Mutating a nanobody against an MmcQ/YjbR family protein

The target was the MmcQ/YjbR family DNA-binding protein from Proteiniclasticum sp. QWL-01: MAIHKSDQFSQRIRDVIEADWSVRPDRPWPDQPRYEVFRHQLSGKWFGVMMVIAGDKIGLAGPDPAAILNLKGDPLQISFLLCQPGFRPAWHMNKKHWFTVLLDGTVGIEPIRELIRISHGLTE

The starting nanobody, numbered sequentially along its chain: QVQLVESGGGLVQAGGSLRLSCAASRSISDAFSMGWYRQAPGKQRELVADIEFDGDTDYADSVKGRFTIARDNAKNTAYLQMNSLKPEDTAVYYCNASFLYDNGVELWGQGTQVTVSS

The two are predicted to dock like this:
């Protein structure tokens, strides 16, 4: 149930990124097809990483799969976001400049869109 | 299973240099990120330097211009070149790496002491 809704939510996020920035994800690790990278076309720098991981790796109750999006942020913004539901310290990325947002609907599409815009700007 | 082993720490005079190494027991070609954190007595662990799969680097403001992180995939090793060391750089330095195998694994080394004397 939750992962099915997360798949639909994740696809909406991909659609927003393509619509707003003309970026489609790539999968630089062929044996990890659920790891998708959104990068600037010219520089190749990452502004978002979408993943499906075991939920307990990011502090959720139990190992059920969780869809997540890592984004870059200002450290002060990150400390504020981590006080709100749907945000976690970054998975795999440094925790000072990256954060994780759950793609389970806890945070709506439009707030996530704005966070992507910020991440895209910070990674120019 | 995968281990990170730090080396290169020690005692150095202010203004001196050290090079830390973090050797991995698994190929780092599929490491998502590698980095260095440090913790001084009574302080929280803080990021020092990070290098991501795409080669992008981040540094703490306090070390910018003095420290350089690099990775050598052929040797399965990340390096931290530490120049112009100051007493406030004294800390235990920990290597951190994130690997993609097994649906993602984050690993820490045991730490190496760096002491900078006046």
């Amino acid at each position: 149930m939750a992962i099915h809704k997360s798949d639909q939510f994740s696809q909406r996020i991909r659609d927003v990124i393509e619509a707003d920035w003309s970026v489609r994800p790539d999968r630089p690790w062929p044996d990890q097809p659920r790891y998708e990278v959104f990068r600037h076309q010219l520089s190749g720098k990452w502004f978002g990483v979408m993943m499906v991981i075991a939920g307990d790796k990011i502090g959720l109750a139990g190992p059920d799969p969780a869809a997540i999006l890592n984004l870059k942020g200002d450290p002060l913004q990150i400390s504020f976001l981590l006080c709100q539901p749907g945000f976690r310290p970054a998975w795999h990325m440094n925790k000072k400049h990256w954060f994780t947002v759950l793609l389970d609907g806890t945070v709506g599409i439009e707030p996530i869109r704005e966070l992507i815009r910020i991440s895209h700007g910070l990674t120019e | 299973q995968v281990q990170l082993v730090e080396s290169g720490g020690g005692l150095v005079q202010a203004g001196g240099s050290l090079r830390l190494s973090c050797a991995a027991s698994r190929s780092i070609s599929d490491a998502f990120s590698m980095g260095w954190y440090r913790q001084a007595p009574g302080k929280q662990r803080e990021l020092v330097a990070d290098i991501e799969f795409d080669g992008d680097t981040d540094y703490a403001d306090s070390v910018k211009g003095r420290f350089t992180i690099a990775r050598d995939n052929a040797k399965n090793t990340a390096y931290l070149q530490m120049n112009s060391l100051k007493p406030e750089d004294t800390a235990v330095y920990y290597c951190n790496a994130s690997f993609l195998y097994d649906n993602g694994v984050e690993l820490w080394g045991q730490g190496t002491q760096v002491t900078v004397s006046s």

All structures here were computed, and the binding outcomes are predictions from those models rather than measurements.

The first step altered the binder by E52L in CDR2 and D102G in CDR3, and its predicted grip tightened greatly. E52 had hydrogen-bonded to target W98, whereas leucine packed against target W46 and M93, a plausible hydrophobic fit. Binder D54 also gained a salt bridge to target R39, while position 102 only grazed the target either way. This variant became the reference.

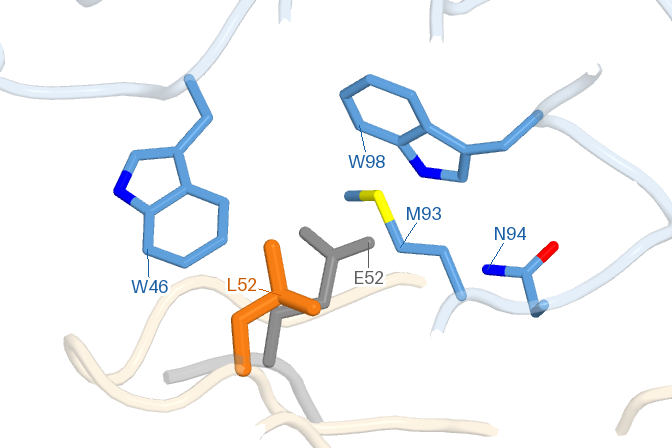
E52L with target W46, M93, N94 and W98; in the close-ups, old side chains are gray, new ones orange and target residues blue. Each close-up shows one of several predicted models, with close polar atoms joined by dashes; the discussion ignores those that don't recur across predictions.

D30I and F32L, both in CDR1, appeared to impair modelled binding, and the reference stood. The backbone of I30 gained a hydrogen bond to target W29, but the smaller L32 no longer reached target Y35, V49 or M51, and binder D54 lost its salt bridge.

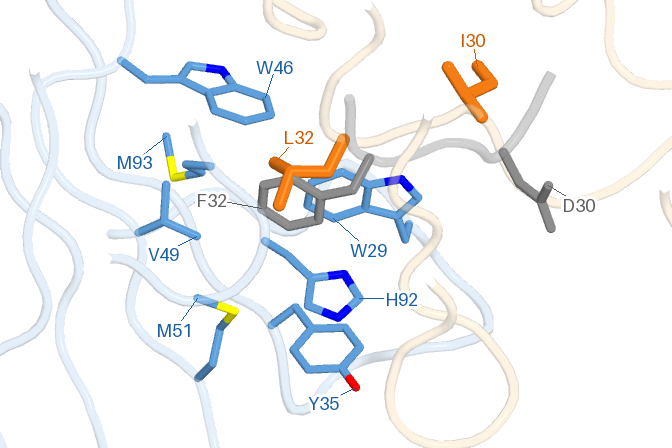
F32L and D30I with target W29, Y35, W46, V49, M51, H92 and M93.

In the models, F32L with S98L in CDR3 compromised binding severely. No reliable pose emerged. Binder S98 had hydrogen-bonded to target H92, which a leucine side chain cannot do, though its share of the blame was unresolved.

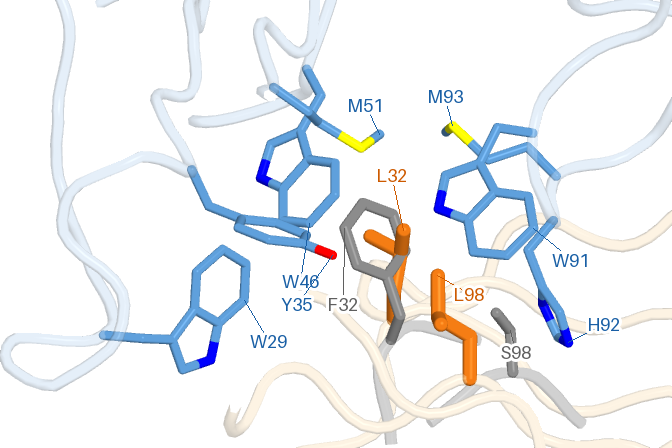
F32L and S98L with target residues including W29, W46 and H92.

F32P with the reversion L52E was a large predicted loss. Of the target residues phenylalanine had covered, proline kept only W46, and E52 returned to target W98. Both mutations probably thinned the hydrophobic center of the interface.

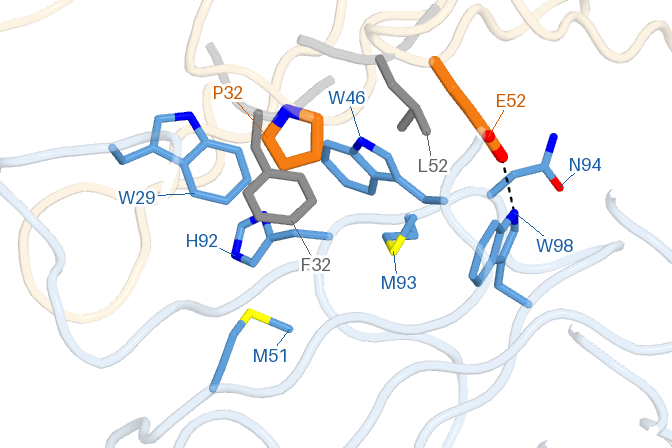
F32P and L52E with target residues including W46, M93 and W98.

The binder was next altered by S33T in CDR1 and D58K in CDR2. Its computed grip loosened sharply, and it could not be placed with confidence. S33 had hydrogen-bonded to the backbone of target H92, and D58 had paired with target K72, which would probably repel a lysine.

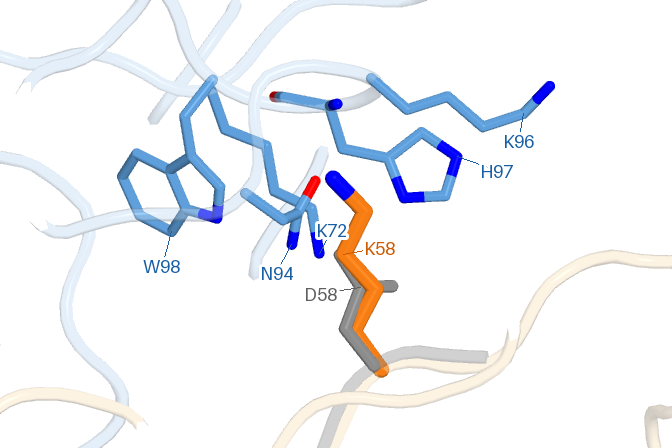
D58K laid onto the reference pose, with target K72, N94, K96, H97 and W98.

D50G, D58N and Y59W, all in CDR2, appeared to impair predicted binding badly, leaving no trustworthy pose. Y59 had hardly touched the target, so the likelier costs were D50's hydrogen bond to target N94 and D58's charge opposite target K72.

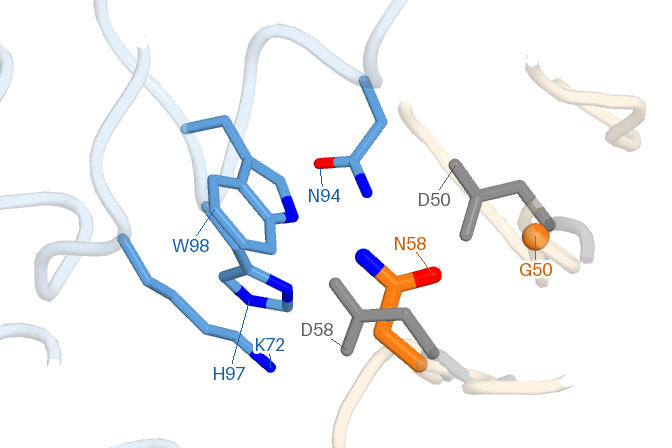
D58N and D50G laid onto the reference pose, with target K72, N94, H97 and W98.

By the calculations, L52F with D54I in CDR2 compromised binding heavily. The pose was again uncertain. Phenylalanine may have been too bulky between target W46 and M93, and isoleucine could not reproduce aspartate's polar bonds to target R39 and W46.

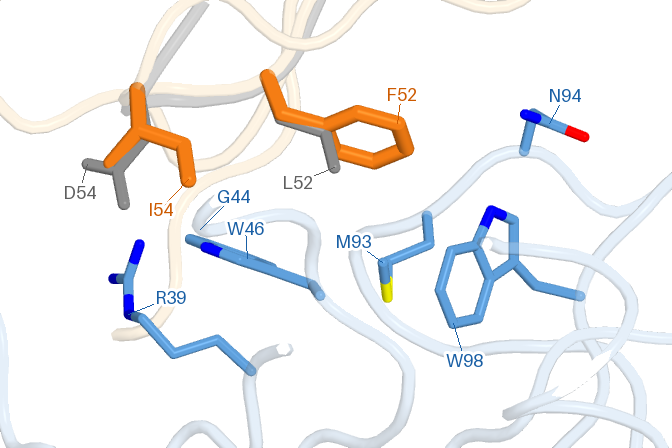
D54I and L52F laid onto the reference pose, with target residues including R39, W46 and M93.

D30I, F53R and L100P, one in each CDR, were a predicted gain and gave a new reference. I30 again made its backbone hydrogen bond to target W29. R53 kept packing on target W29 and W46, as arginine's long side chain allows. P100 stayed against target W29 and Y35 and may have stiffened CDR3. Binder D54 lost its salt bridge, however, and no single contact explained the gain.

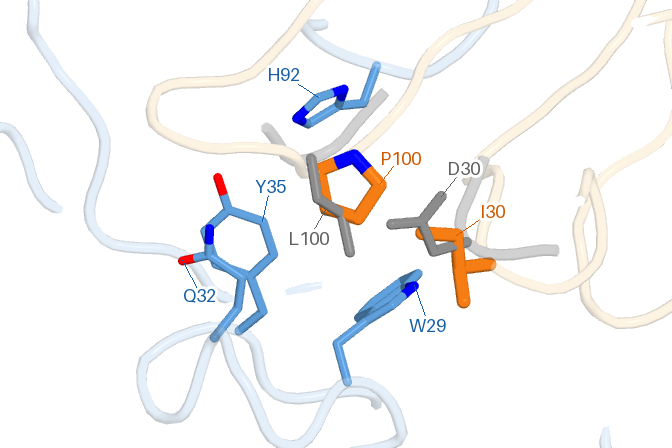
L100P and D30I with target W29, Q32, Y35 and H92.

The binder was then altered by F32L and, in CDR3, Y101L, which tightened its modelled grip and made this the reference. L32 covered less than phenylalanine but held target W29, Y35, W46 and M93, while position 101 remained peripheral. Binder R53 gained a hydrogen bond to the backbone of target P28, and D54 recovered target R39. F32L had featured in earlier losses, so its effect probably depended on the accompanying residues.

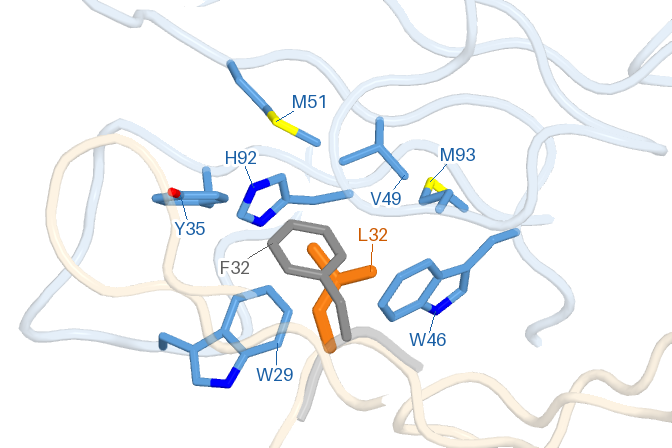
F32L with target W29, Y35, W46, V49, M51, H92 and M93.

D54Y and D56I in CDR2 appeared to impair computed binding severely, and no dependable pose was found. The aspartates had faced target R39 and K45 and hydrogen-bonded to W46, a basic edge probably ill suited to uncharged, bulkier replacements.

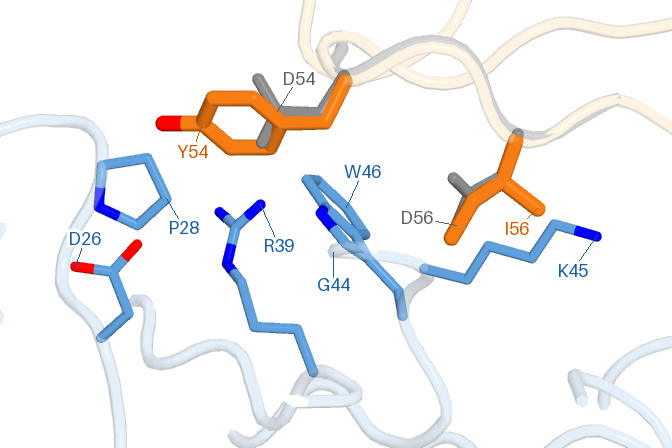
D54Y and D56I laid onto the reference pose, with target residues including R39, K45 and W46.

In the models, P100V, L101Y and V105T in CDR3 compromised binding. V100 still packed on target W29 and Y35, and the other mutated positions had little contact before or after. Further along the loop, G102 and N103 lost hydrogen bonds to target Y35 and A54, suggesting a change in loop shape.

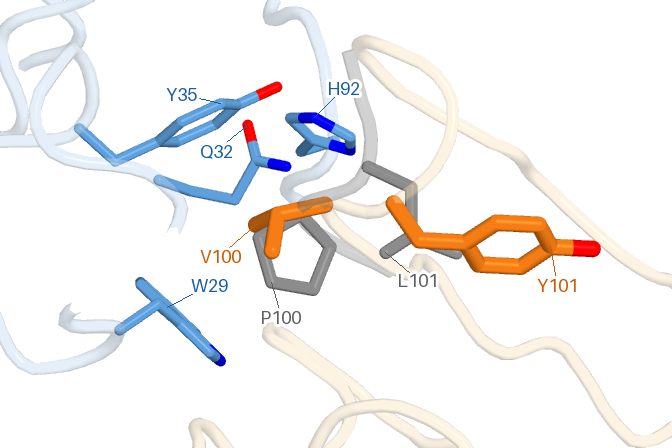
P100V and L101Y with target W29, Q32, Y35 and H92.

L52D with P100L was a large predicted loss, with no credible pose. Aspartate put a charge where leucine had packed on target W46 and M93, probably at a cost, while proline's constraint on CDR3 was also removed.

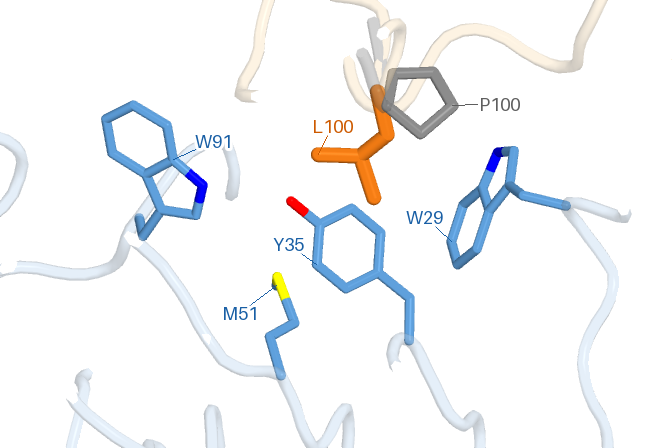
P100L with target W29, Y35, M51 and W91.

The binder was altered by S29R in CDR1 and D50E in CDR2, and its expected grip stayed about the same. R29 formed a salt bridge with target D31, and the longer E50 kept the bond to target N94 while reaching M93. Binder S98 lost its hydrogen bond to the backbone of target H92, perhaps offsetting these additions. The reference was unchanged.

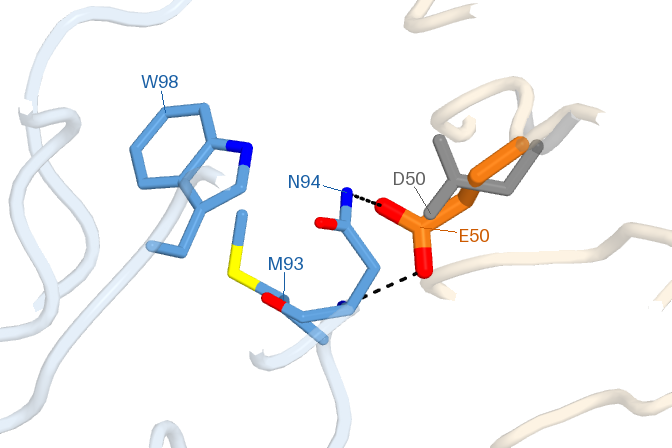
D50E with target M93, N94 and W98.

A31V in CDR1 with P100L appeared to impair predicted binding greatly. A31 had brushed target W29, and valine made no steady contact. L100 packed on target W29, Q32 and Y35, but binder L32 lost target M93 and L52 lost W46. Earlier references had carried L100, so the trouble may have lain in this combination.

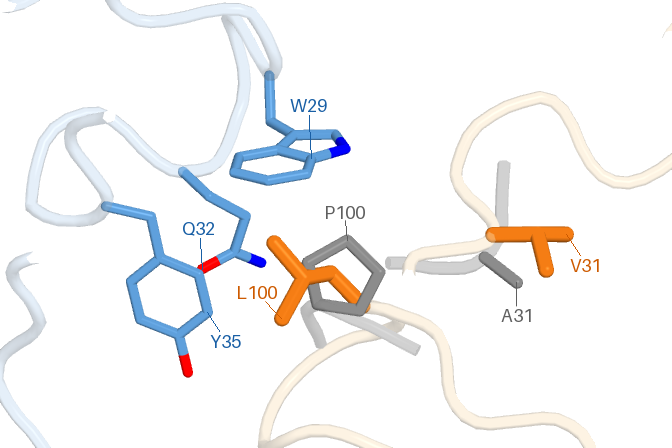
P100L and A31V with target W29, Q32 and Y35.

By the calculations, D58T in CDR2 with G102T and N103M in CDR3 compromised binding heavily. T58 still bonded to target N94 but could not pair with K72. The backbone hydrogen bonds from G102 to target Q32 and Y35 disappeared, perhaps because they needed glycine's flexibility. M103 packed on target I53 and P65 but lacked asparagine's bonds to A54 and W91.

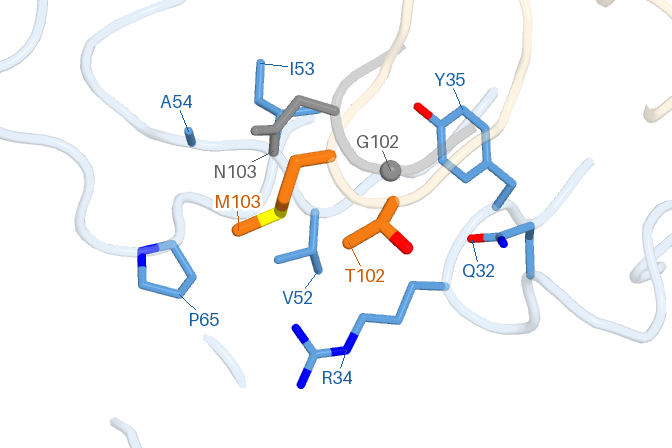
N103M and G102T with target residues including Q32, Y35, I53, A54 and P65.

R53P and T57R in CDR2 were a large predicted loss, and the pose shifted. Proline kept target W46 but gave up P28 and W29, probably for lack of reach. Binder T57 had only skimmed target K72, and arginine found no stable partner.

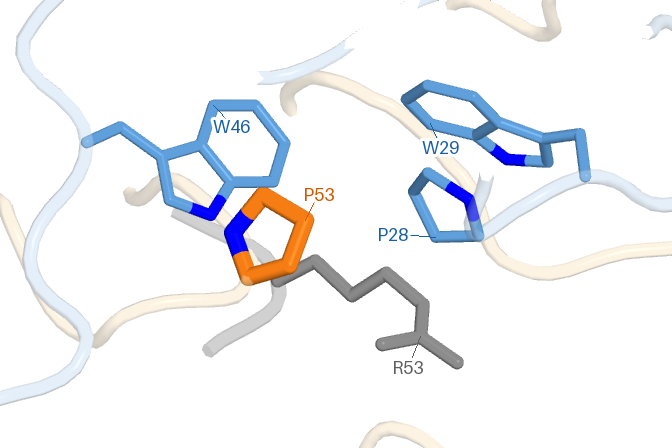
R53P with target P28, W29 and W46.

The binder was altered by R53I and, in CDR3, S98N, and its modelled grip loosened. I53 likewise retained only target W46. N98 still hydrogen-bonded to target H92, though no longer to its backbone. Removing arginine's positive charge from beside target R39 apparently did not compensate.

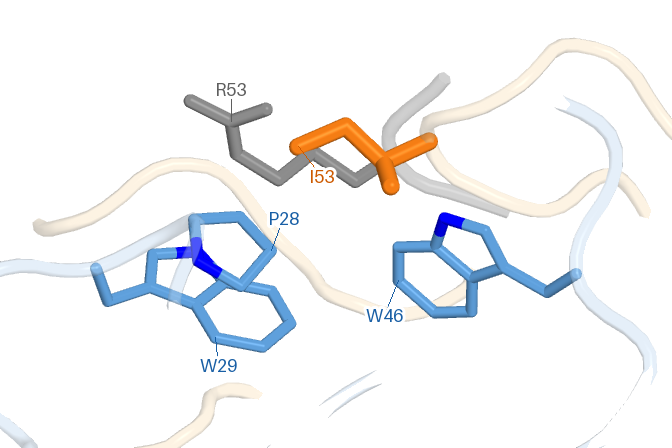
R53I with target P28, W29 and W46.

D54Y with N103I appeared to impair computed binding greatly. Y54 packed on target P28, R39 and W46 and hydrogen-bonded to D26, but gave up the salt bridge. I103 lost the hydrogen bonds to target A54 and W91, and the flanking glycines lost theirs to target Y35. Added packing seemed a poor substitute for these polar contacts.

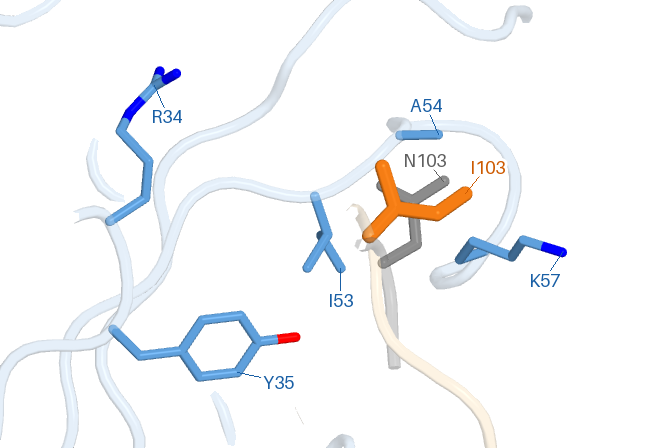
N103I with target R34, Y35, I53, A54 and K57.

The best design was thus the reference from the ninth step, carrying D30I, F32L, E52L, F53R, L100P, Y101L and D102G. It had a confidently modelled interface and was predicted to bind far better than the start: QVQLVESGGGLVQAGGSLRLSCAASRSISIALSMGWYRQAPGKQRELVADILRDGDTDYADSVKGRFTIARDNAKNTAYLQMNSLKPEDTAVYYCNASFPLGNGVELWGQGTQVTVSS

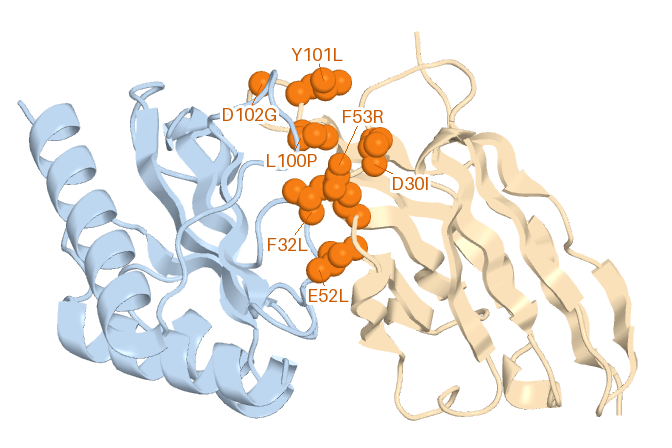
The final complex, with the target pale blue, the binder pale orange and the side chains that differ from the start as orange spheres.

Since mutations always came in groups, individual preferences remain inferences. Against target W29, Y35, W46 and M93, the predictions favored hydrophobic packing: leucine or phenylalanine at binder 32, depending on context, leucine at 52 and proline at 100. Position 53 did best with a long side chain reaching target P28 and W29, as arginine did.

Around that center, the predictions favored aspartates at binder 54, 56 and 58, facing target R39, K45 and K72, and either acidic residue at 50 for target N94. In CDR3 they favored serine at 98 for target H92, and glycine at 102 with asparagine at 103 for hydrogen bonds to target Q32, Y35, A54 and W91. They argued against acidic residues at binder 52, proline at 32 or 53, loss of the acidic rim, and trading CDR3's hydrogen bonds for hydrophobic bulk.